# Substitutions in a helical minibinder against an unannotated actinomycete protein

A leucine marks the binding site on this target, an unannotated protein from an Actinomycetes bacterium. Helices 1 and 3 of a 78-residue minibinder converge on its side chain, then extend over nearby loops and charged helical surfaces. All structures and changes in binding described here come from computation on predicted interfaces, and none is measured.

Target sequence: MTTHEPMAEHTKSSGVPTRPRRPQVRGEQARELLIEATITLLRAHPFDEVTTRRISAATGLNVSVIVRNFGTVHQLLRACCERLVHGALARTGQIGNLAIFLDPDVVLRNRLLAWMIGEGYDPNQESLAQQQTMHHLVEQFHSANPVSEHAARIWMLFITTTLAGYTLFGELSGITAEDFNDIGRLAFAFRDRLPAVADELGL

Starting binder: MSEEEEEKAQMVLNNIAFTALRKGKISEEAEKAIRNVFKRYGVEVSDSPYENMLAIFDLANKDPEALKELAEDYLAEI

Co-folded model of the target and the binder:
């Protein structure tokens, strides 16, 4: 968010700003500082202790900067979730590696989303921009595998939802590290057979 | 490294990570193996177990030999 509405008329011959607008440059830097500081706090503290006041103290940025850039603390936390997954993909190299589901930031992201829902965050009001990671993963899988776009989407939903469930319910189910590894082996054996299975099922 | 050796080494890393997440700390055996691999590859050891797990995932992804060495060192400790 900036203190000024961006000029839709940037094409006006006389309207070129003589210098960078401070709020716009600060806004981009402020977004990065807020996301980075918030993630650092989330990695180190219980979620209910990561308040706007603590984020403000950690960054030196006023609470009004958070509101201006994200609208709500929930939207800032949602942006953090996307950054956490993006970093984990970079660390593990690809979604097809079982290790991504054990990446500490992916586990943190899944726990944070579950906590936010319990706090009243409504995921049905998410913008399409907040779904960019899933869209990208589906495109990658579809481009690399001889299946329809729909089958690629269904596979991505299956694998990501199934393996995210371990982080929320694994203790209750008594899952072991060996079980987790075998679940992954089973899932990827299905992935290898997906073209034939998708044809059989009409996906 | 062969595909089978890489898969086995990956399973060791998965076991280390799974156990660390469940217990909230890296086991003594895993910590020793991680520290040895970090020293050999010039990775700075952090006081934060969380950061060390991020770093070992990053190293293992970029260098399959580091993953193999981690698995070997860990198995020798248990």
């Amino acid at each position: 968010m900036t203190t000024h509405e961006p000029m839709a008329e940037h094409t006006k011959s006389s309207g070129v700003p003589t210098r960078p607008r401070r709020p716009q440059v600060r806004g981009e830097q402020a977004r990065e500082l807020l996301i980075e500081a918030t993630i650092t706090l989330l990695r180190a503290h219980p979620f209910d202790e990561v308040t706007t006041r603590r984020i403000s103290a950690a960054t030196g940025l006023n609470v009004s900067v958070i509101v201006r850039n994200f609208g709500t603390v929930h939207q800032l936390l949602r942006a953090c979730c996307e950054r956490l997954v993006h970093g984990a993909l970079a660390r593990t190299g690809q979604i097809g590696n079982l290790a991504i589901f054990l990446d500490p930031d992916v586990v943190l992201r899944n726990r944070l989303l579950a906590w936010m829902i319990g706090e009243g965050y409504d995921p049905n009001q998410e913008s399409l921009a907040q779904q960019q990671t899933m869209h990208h993963l589906v495109e990658q899988f579809h481009s690399a595998n001889p299946v329809s776009e729909h089958a690629a989407r269904i596979w991505m939903l299956f694998i990501t939802t199934t393996l995210a469930g371990y982080t929320l319910f694994g203790e209750l189910s008594g899952i072991t590290a060996e079980d987790f590894n075998d679940i992954g082996r089973l899932a990827f054996a299905f992935r290898d057979r997906l073209p034939a299975v998708a044809d059989e099922l009409g996906l | 490294m062969s595909e089978e050796e890489e898969e086995k080494a990956q399973m060791v890393l998965n076991n280390i990570a799974f156990t660390a997440l469940r217990k909230g700390k890296i086991s003594e055996e895993a910590e020793k193996a991680i520290r040895n691999v970090f020293k050999r590859y010039g990775v700075e050891v952090s006081d934060s177990p969380y950061e060390n797990m991020l770093a070992i995932f990053d190293l293992a992804n970029k260098d399959p030999e580091a993953l193999k060495e981690l698995a070997e060192d860990y198995l020798a400790e248990i």

The leucine is target L102, initially covered by binder N14, A17, F18 and F57. Binder helix 1 also meets the target between E171 and R185, while helix 3 lies against target R91, T92 and P104. Each variant is made from the running best, at first the starting binder, and substitutions always refer to the binder.

## 1. F18M+R22L+L54F

With F18M+R22L+L54F, the modelled interaction gets much weaker. Originally, binder F18 lies among target L102, I175 and F180, R22 hydrogen-bonds to the target I175 backbone, and L54 rests on target R91, P104 and D105. The variant has no reliable predicted placement. Losing the aromatic ring from a nonpolar patch may contribute, but the substitutions cannot be separated.

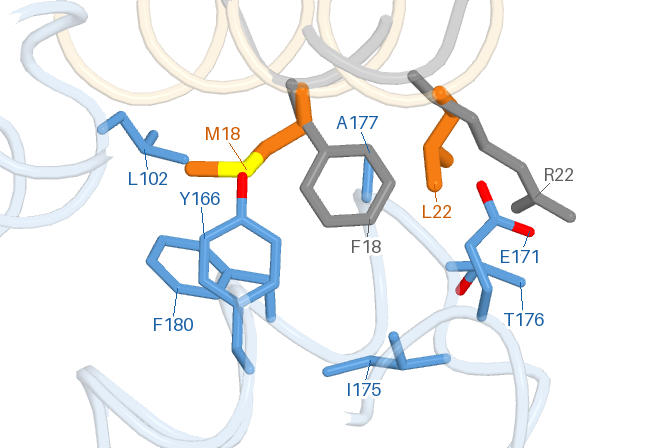
F18M and R22L overlaid on the earlier pose near target L102, E171, I175 and F180, with old side chains gray, new ones orange and target residues blue. Dashes in these pictures mark polar contacts in a single prediction; the text follows the consensus of the predictions, so the two can differ.

## 2. Q10E

Q10E strengthens the modelled interaction and is carried forward. On helix 1, the glutamine only grazes target N97 and A99. Glutamate settles against the target loop at I95, G96 and N97, forming hydrogen bonds to the G96 backbone and, through its own backbone, to N97. No salt bridge appears, so the benefit probably reflects a closer fit to the loop. Binder L21 also gains contact with target Y166, and N61 with target I95.

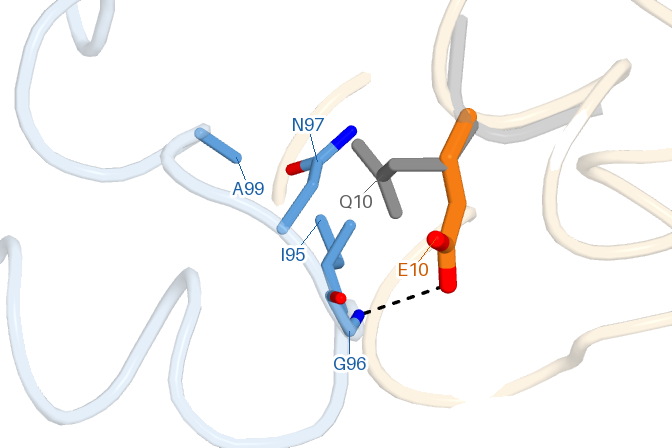
Q10E beside target I95, G96, N97 and A99.

## 3. N15K+E29P

N15K+E29P makes the modelled interaction stronger, and both substitutions join the running best. On helix 1, position 15 exchanges a hydrogen bond to target N181 for packing against A177 and a salt bridge with E178. Lysine suits these neighbours, offering a hydrocarbon stem and a positive tip. Position 29, on helix 2, has no persistent target contact before or after, making lysine the likelier contributor, though it is not tested alone.

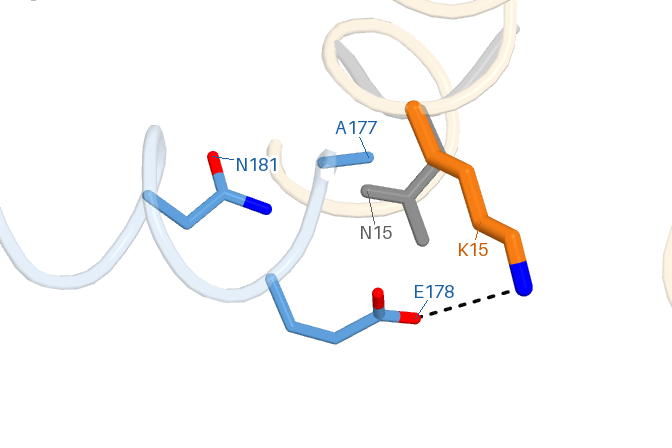
N15K with target A177, E178 and N181.

## 4. S2T+I26F+M53L

The modelled interaction gets stronger with S2T+I26F+M53L, which becomes the running best. Binder loop positions 2 and 26 make no lasting target contact, and on helix 3 leucine meets target P104 as methionine does. Elsewhere, binder L21 trades target T167 for L102 and P104, and E10 gains hydrogen bonding to the target G96 backbone. A subtle repacking is plausible, but the contacts single out no substitution.

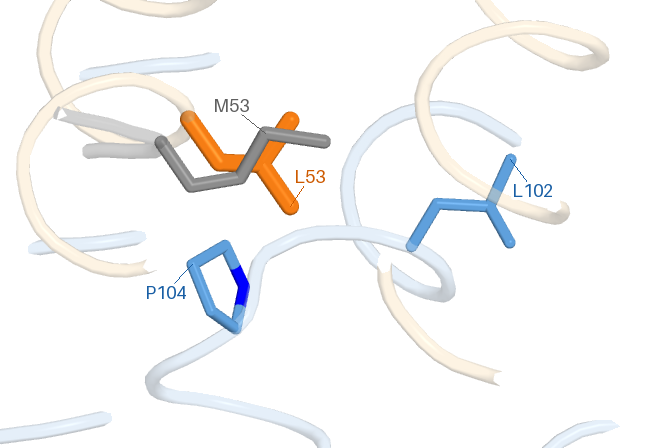
M53L near target L102 and P104.

## 5. N14L+K15N+Y50F

N14L+K15N+Y50F leaves the modelled interaction much weaker. Binder L14 keeps contact with target L102 but cannot hydrogen-bond to N181, and N15 gives up the salt bridge to target E178. On helix 3, F50 still touches target R43 and P104, but without the tyrosine hydroxyl it loses the hydrogen bonds to P104 and D105. New contacts, including a salt bridge from binder E7 to target R191, apparently fail to offset these polar losses.

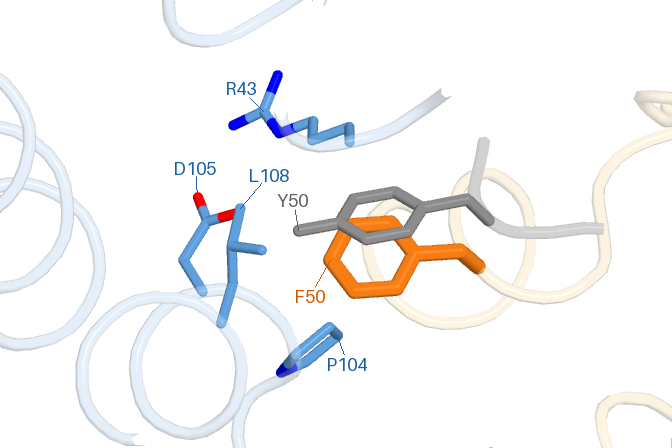
Y50F among target R43, P104, D105 and L108.

## 6. N14E+L54Q+A60E

For N14E+L54Q+A60E, the modelled interaction is far weaker. No dependable complex is predicted, so any explanation rests on the old contacts. Glutamate at 14 would bring a charge beside target L102, glutamine at 54 would put a polar group against target P104, and glutamate at 60 would approach target I95. Each could be costly beside a nonpolar surface.

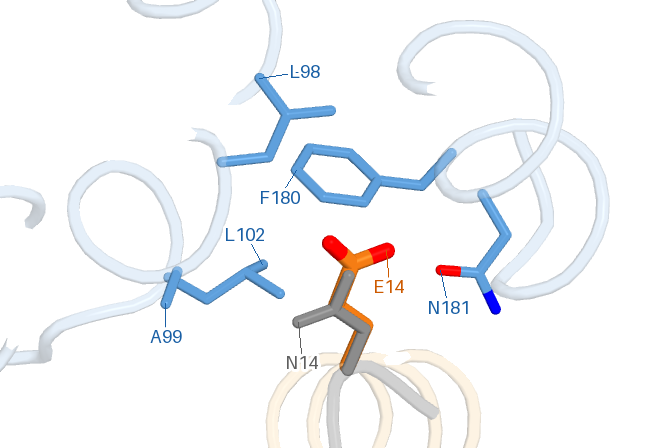
N14E overlaid on the earlier pose, with target L98, A99, L102, F180 and N181.

## 7. N14M+D58W

N14M+D58W greatly weakens the modelled interaction. Methionine spreads across target L98, L102, F180 and N181 but lacks asparagine's hydrogen bond to N181. Tryptophan keeps position 58 against target R91 while removing a negative charge near that arginine. Binder E10 and M11 also lose their hydrogen bonds to target G96 and N181, respectively. Broader nonpolar contact seems a poor exchange for these polar interactions.

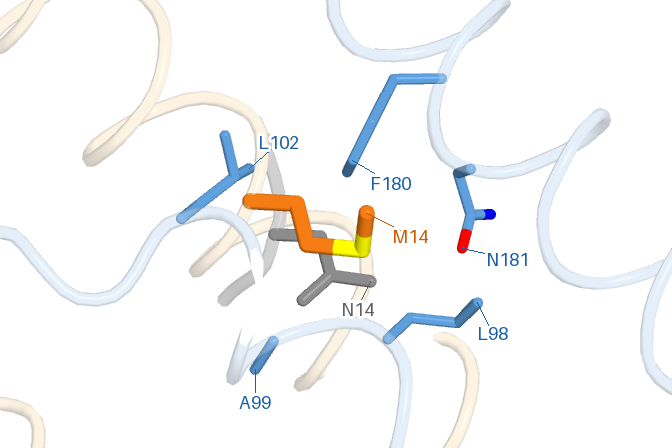
N14M with target L98, A99, L102, F180 and N181.

## 8. E10Q+N14D+D58E

A much weaker modelled interaction follows E10Q+N14D+D58E. The changes look conservative, yet the binder cannot be placed with confidence. E10Q reverses the earlier gain at the target G96 loop, and D58E lengthens the side chain facing target R91. Aspartate at 14 preserves asparagine's shape but cannot donate a side-chain hydrogen bond to target N181, and its charge may be unwelcome beside L102.

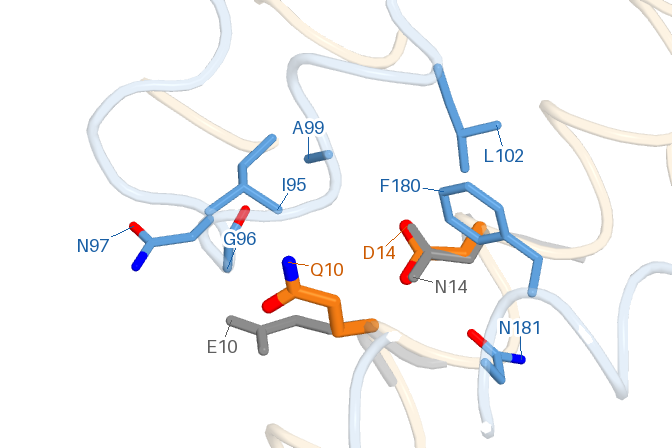
E10Q and N14D overlaid on the earlier pose near target G96, N97, L102 and N181.

## 9. N14G+L54F+N61L

With N14G+L54F+N61L, the modelled interaction weakens sharply. The bound arrangement is uncertain. Glycine removes the side chain linking target L102 and N181 and may loosen helix 1, while phenylalanine adds bulk by target R91 and P104. On helix 3, N61 hydrogen-bonds to the backbone of target A90, G93 and Q94, which a leucine side chain cannot do despite its similar size.

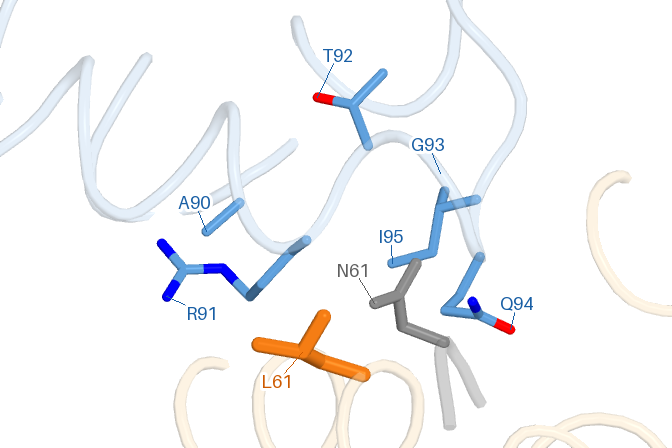
N61L beside target A90 through I95.

## 10. K15F+F57D

K15F+F57D makes the modelled interaction far weaker. In the running best, binder F57 covers a broad target surface that includes R91, A99, L102 and P104. A small, charged aspartate would probably leave much of it uncovered, and phenylalanine at 15 cannot pair with the charge of target E178. Both explanations are inferences, since the variant has no trustworthy predicted pose.

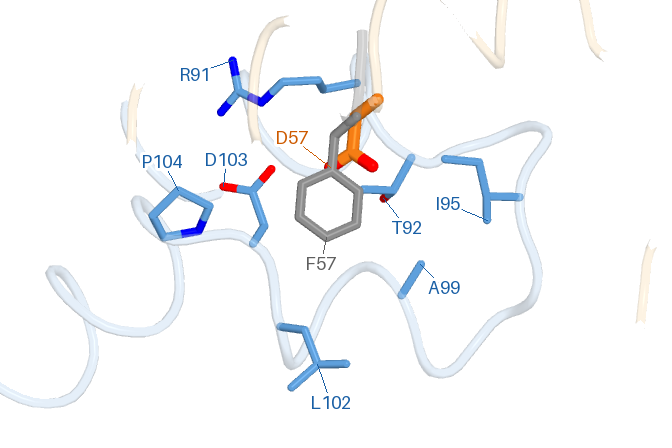
F57D overlaid on the earlier pose, with target R91, A99, L102 and P104.

## 11. F18I+R22L+A60F

The modelled interaction is much weaker for F18I+R22L+A60F. The new contacts cannot be assigned reliably. Isoleucine lacks the reach of the F18 ring, which spans target L102, Y166, I175 and F180, and leucine cannot reproduce the hydrogen bond from R22 to the target I175 backbone. Phenylalanine at 60 might also crowd target I95, which alanine only brushes.

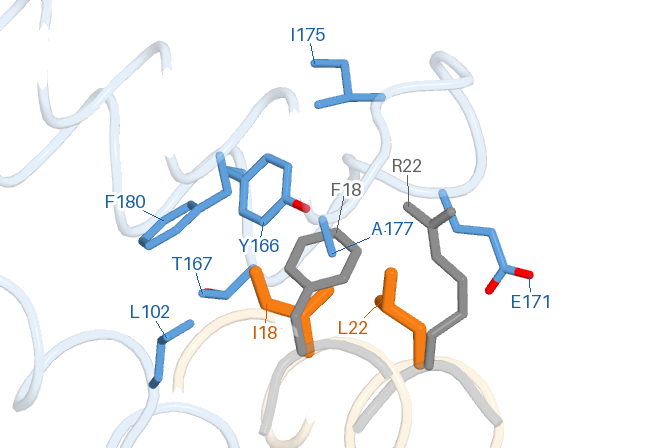
F18I and R22L near target L102, Y166, E171, I175 and F180.

## 12. N14S+N61Y

N14S+N61Y yields a far weaker modelled interaction. Serine is polar but apparently too short, scarcely reaching target L102 and N181. Tyrosine rests against target A90, R91 and G93 without the backbone hydrogen bonds that asparagine makes. Binder M11 also loses its bond to target N181. At these positions, the placement of a polar group seems to matter as well as its presence.

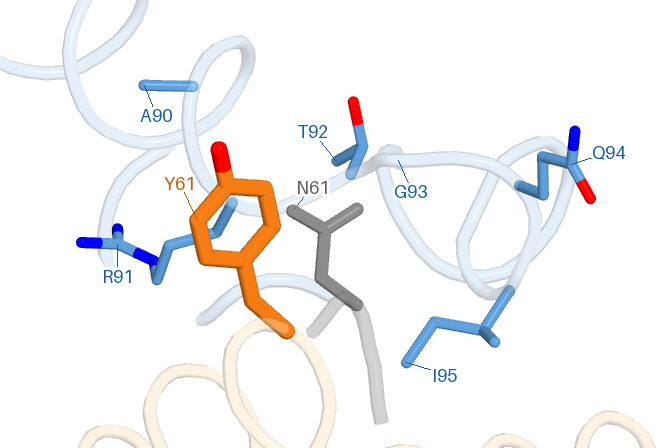
N61Y with the target segment from A90 to I95.

## 13. N14R+L53F+L54I

After N14R+L53F+L54I, the modelled interaction is much weaker. The prediction settles on no convincing pose. Arginine may be too long and too charged for the space between target L102 and N181. The other substitutions reshape the helix 3 surface facing target P104, adding a ring at 53 and a branch near the backbone at 54, so the cause remains unresolved.

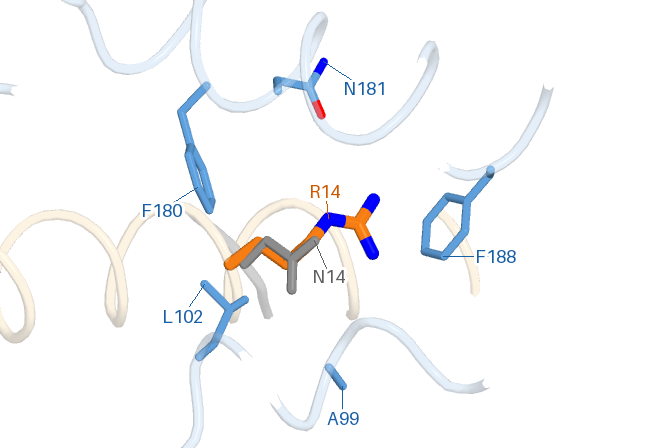
N14R among target A99, L102, F180, N181 and F188.

## 14. R22I

R22I alone makes the modelled interaction much weaker. Arginine reaches from helix 1 to target E171 and the I175 backbone, whereas isoleucine touches Y166 instead. Farther along the helix, binder A17 loses contact with target L102, and E10 its hydrogen bond to target G96. This suggests that isoleucine, branched close to the backbone, disturbs the seating of the helix beyond simply removing arginine's contacts.

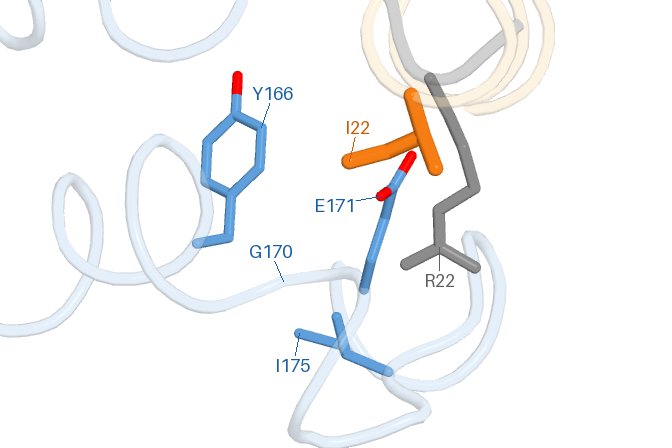
R22I with target Y166, G170, E171 and I175.

## 15. M11D+N61W

M11D+N61W weakens the modelled interaction greatly. Aspartate keeps the hydrogen bond from the binder backbone to target N181 and adds a salt bridge with R185. Tryptophan lies on target R91, T92 and G93 but forms none of asparagine's hydrogen bonds, and binder L13 loses contact with target I95. A poorer fit at this loop plausibly outweighs the new charge pair, although losing methionine may also cost something.

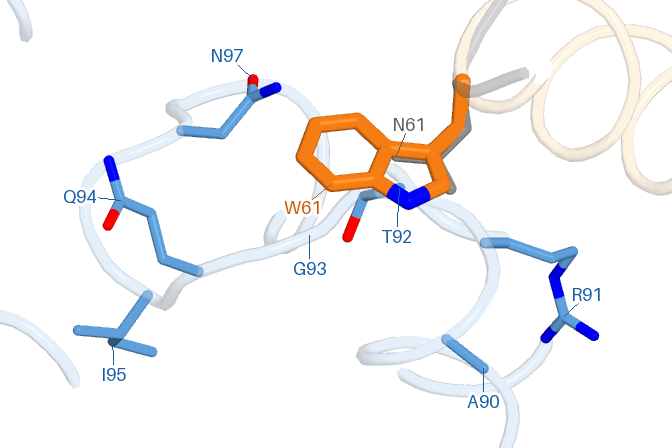
N61W beside target A90 through I95, and N97.

## 16. A60V+N61D

With A60V+N61D, the modelled interaction gets weaker. Valine makes fuller contact with target I95, and binder R22 gains a salt bridge with target E171. Aspartate still hydrogen-bonds to the target backbone at G93 and Q94, but exchanges A90 for I95. Asparagine can both donate and accept hydrogen bonds, which may suit this backbone better than an acceptor alone, though valine's effect is not isolated.

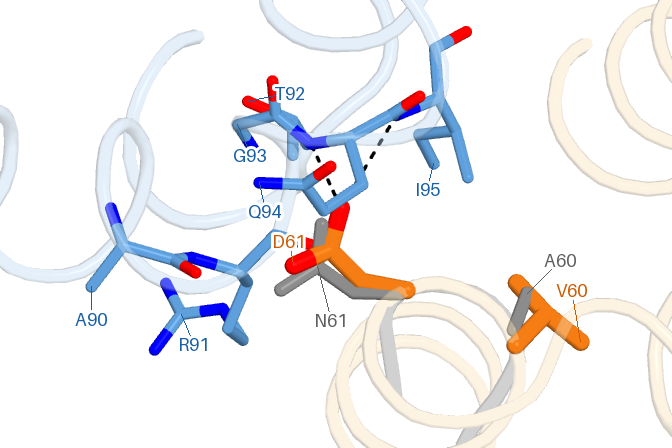
N61D and A60V with target A90 through I95.

## 17. E10Q+M11E+R22M

E10Q+M11E+R22M leaves the modelled interaction about the same, and the running best is retained. Q10 hydrogen-bonds to the target backbone at I95 instead of G96, E11 hardly reaches target N181, and M22 exchanges target E171 and I175 for Y166. Binder F57 gains contact with target I95. Arginine at 22 is therefore replaceable in this setting. Flexible methionine may fit where isoleucine does not, or the other substitutions may compensate; the contacts do not settle which.

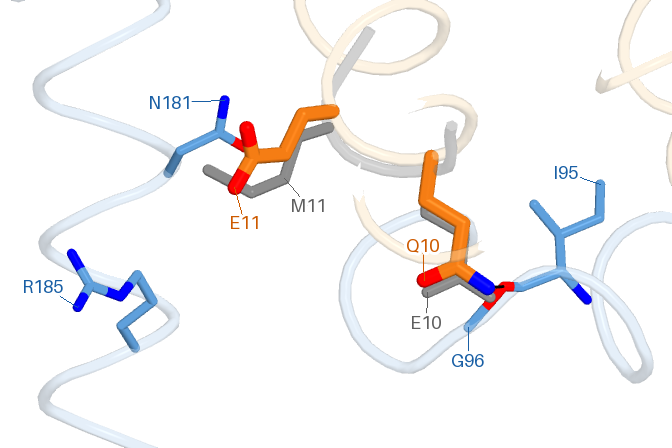
E10Q and M11E near target I95, G96, N181 and R185.

## 18. F18V

F18V gives a weaker modelled interaction. Valine retains target L102 and A177 but no longer reaches Y166, I175, T176 or F180. Binder N14 picks up contact with target F180, and R22 a hydrogen bond to target Y166, apparently without making up the difference. This single substitution supports the inference that the patch favors a large ring.

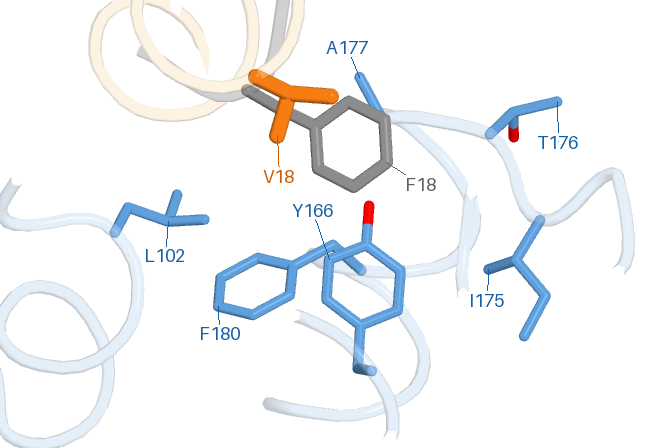
F18V among target L102, Y166, I175, T176, A177 and F180.

## The resulting design and the target's preferences

The overall best is variant 4, carrying S2T+Q10E+N15K+I26F+E29P+M53L. Its modelled interaction is much stronger than that of the starting binder, and its interface is predicted with confidence.

Final binder: MTEEEEEKAEMVLNKIAFTALRKGKFSEPAEKAIRNVFKRYGVEVSDSPYENLLAIFDLANKDPEALKELAEDYLAEI

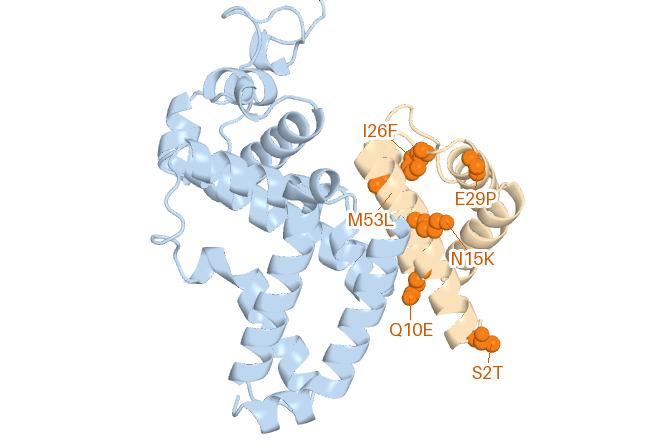
The whole final complex, with the target pale blue, the binder pale orange and side chains that differ from the start as orange spheres.

The predictions favor a nonpolar centre over target L102 and P104, built from aromatic rings at binder 18 and 57 and leucines at 21, 53 and 54. Around it, they favor well-placed polar groups: binder E10 at the target G96 loop, K15 opposite target E178, and the Y50 hydroxyl by target P104 and D105. Position 22 appears to suit a long, flexible side chain, with arginine preferred over isoleucine and methionine tolerated in combination. Only the preferences at 10, 18 and 22 rest on single substitutions.

Asparagine appears favored at binder 14, between target L102 and N181, and at 61, against the target backbone from A90 to Q94. Every variant replacing either is predicted to bind more weakly, although each carries other changes too. The predictions argue against shrinking the central rings, placing charge beside target L102, or trading these compact hydrogen-bonding side chains for hydrophobic bulk.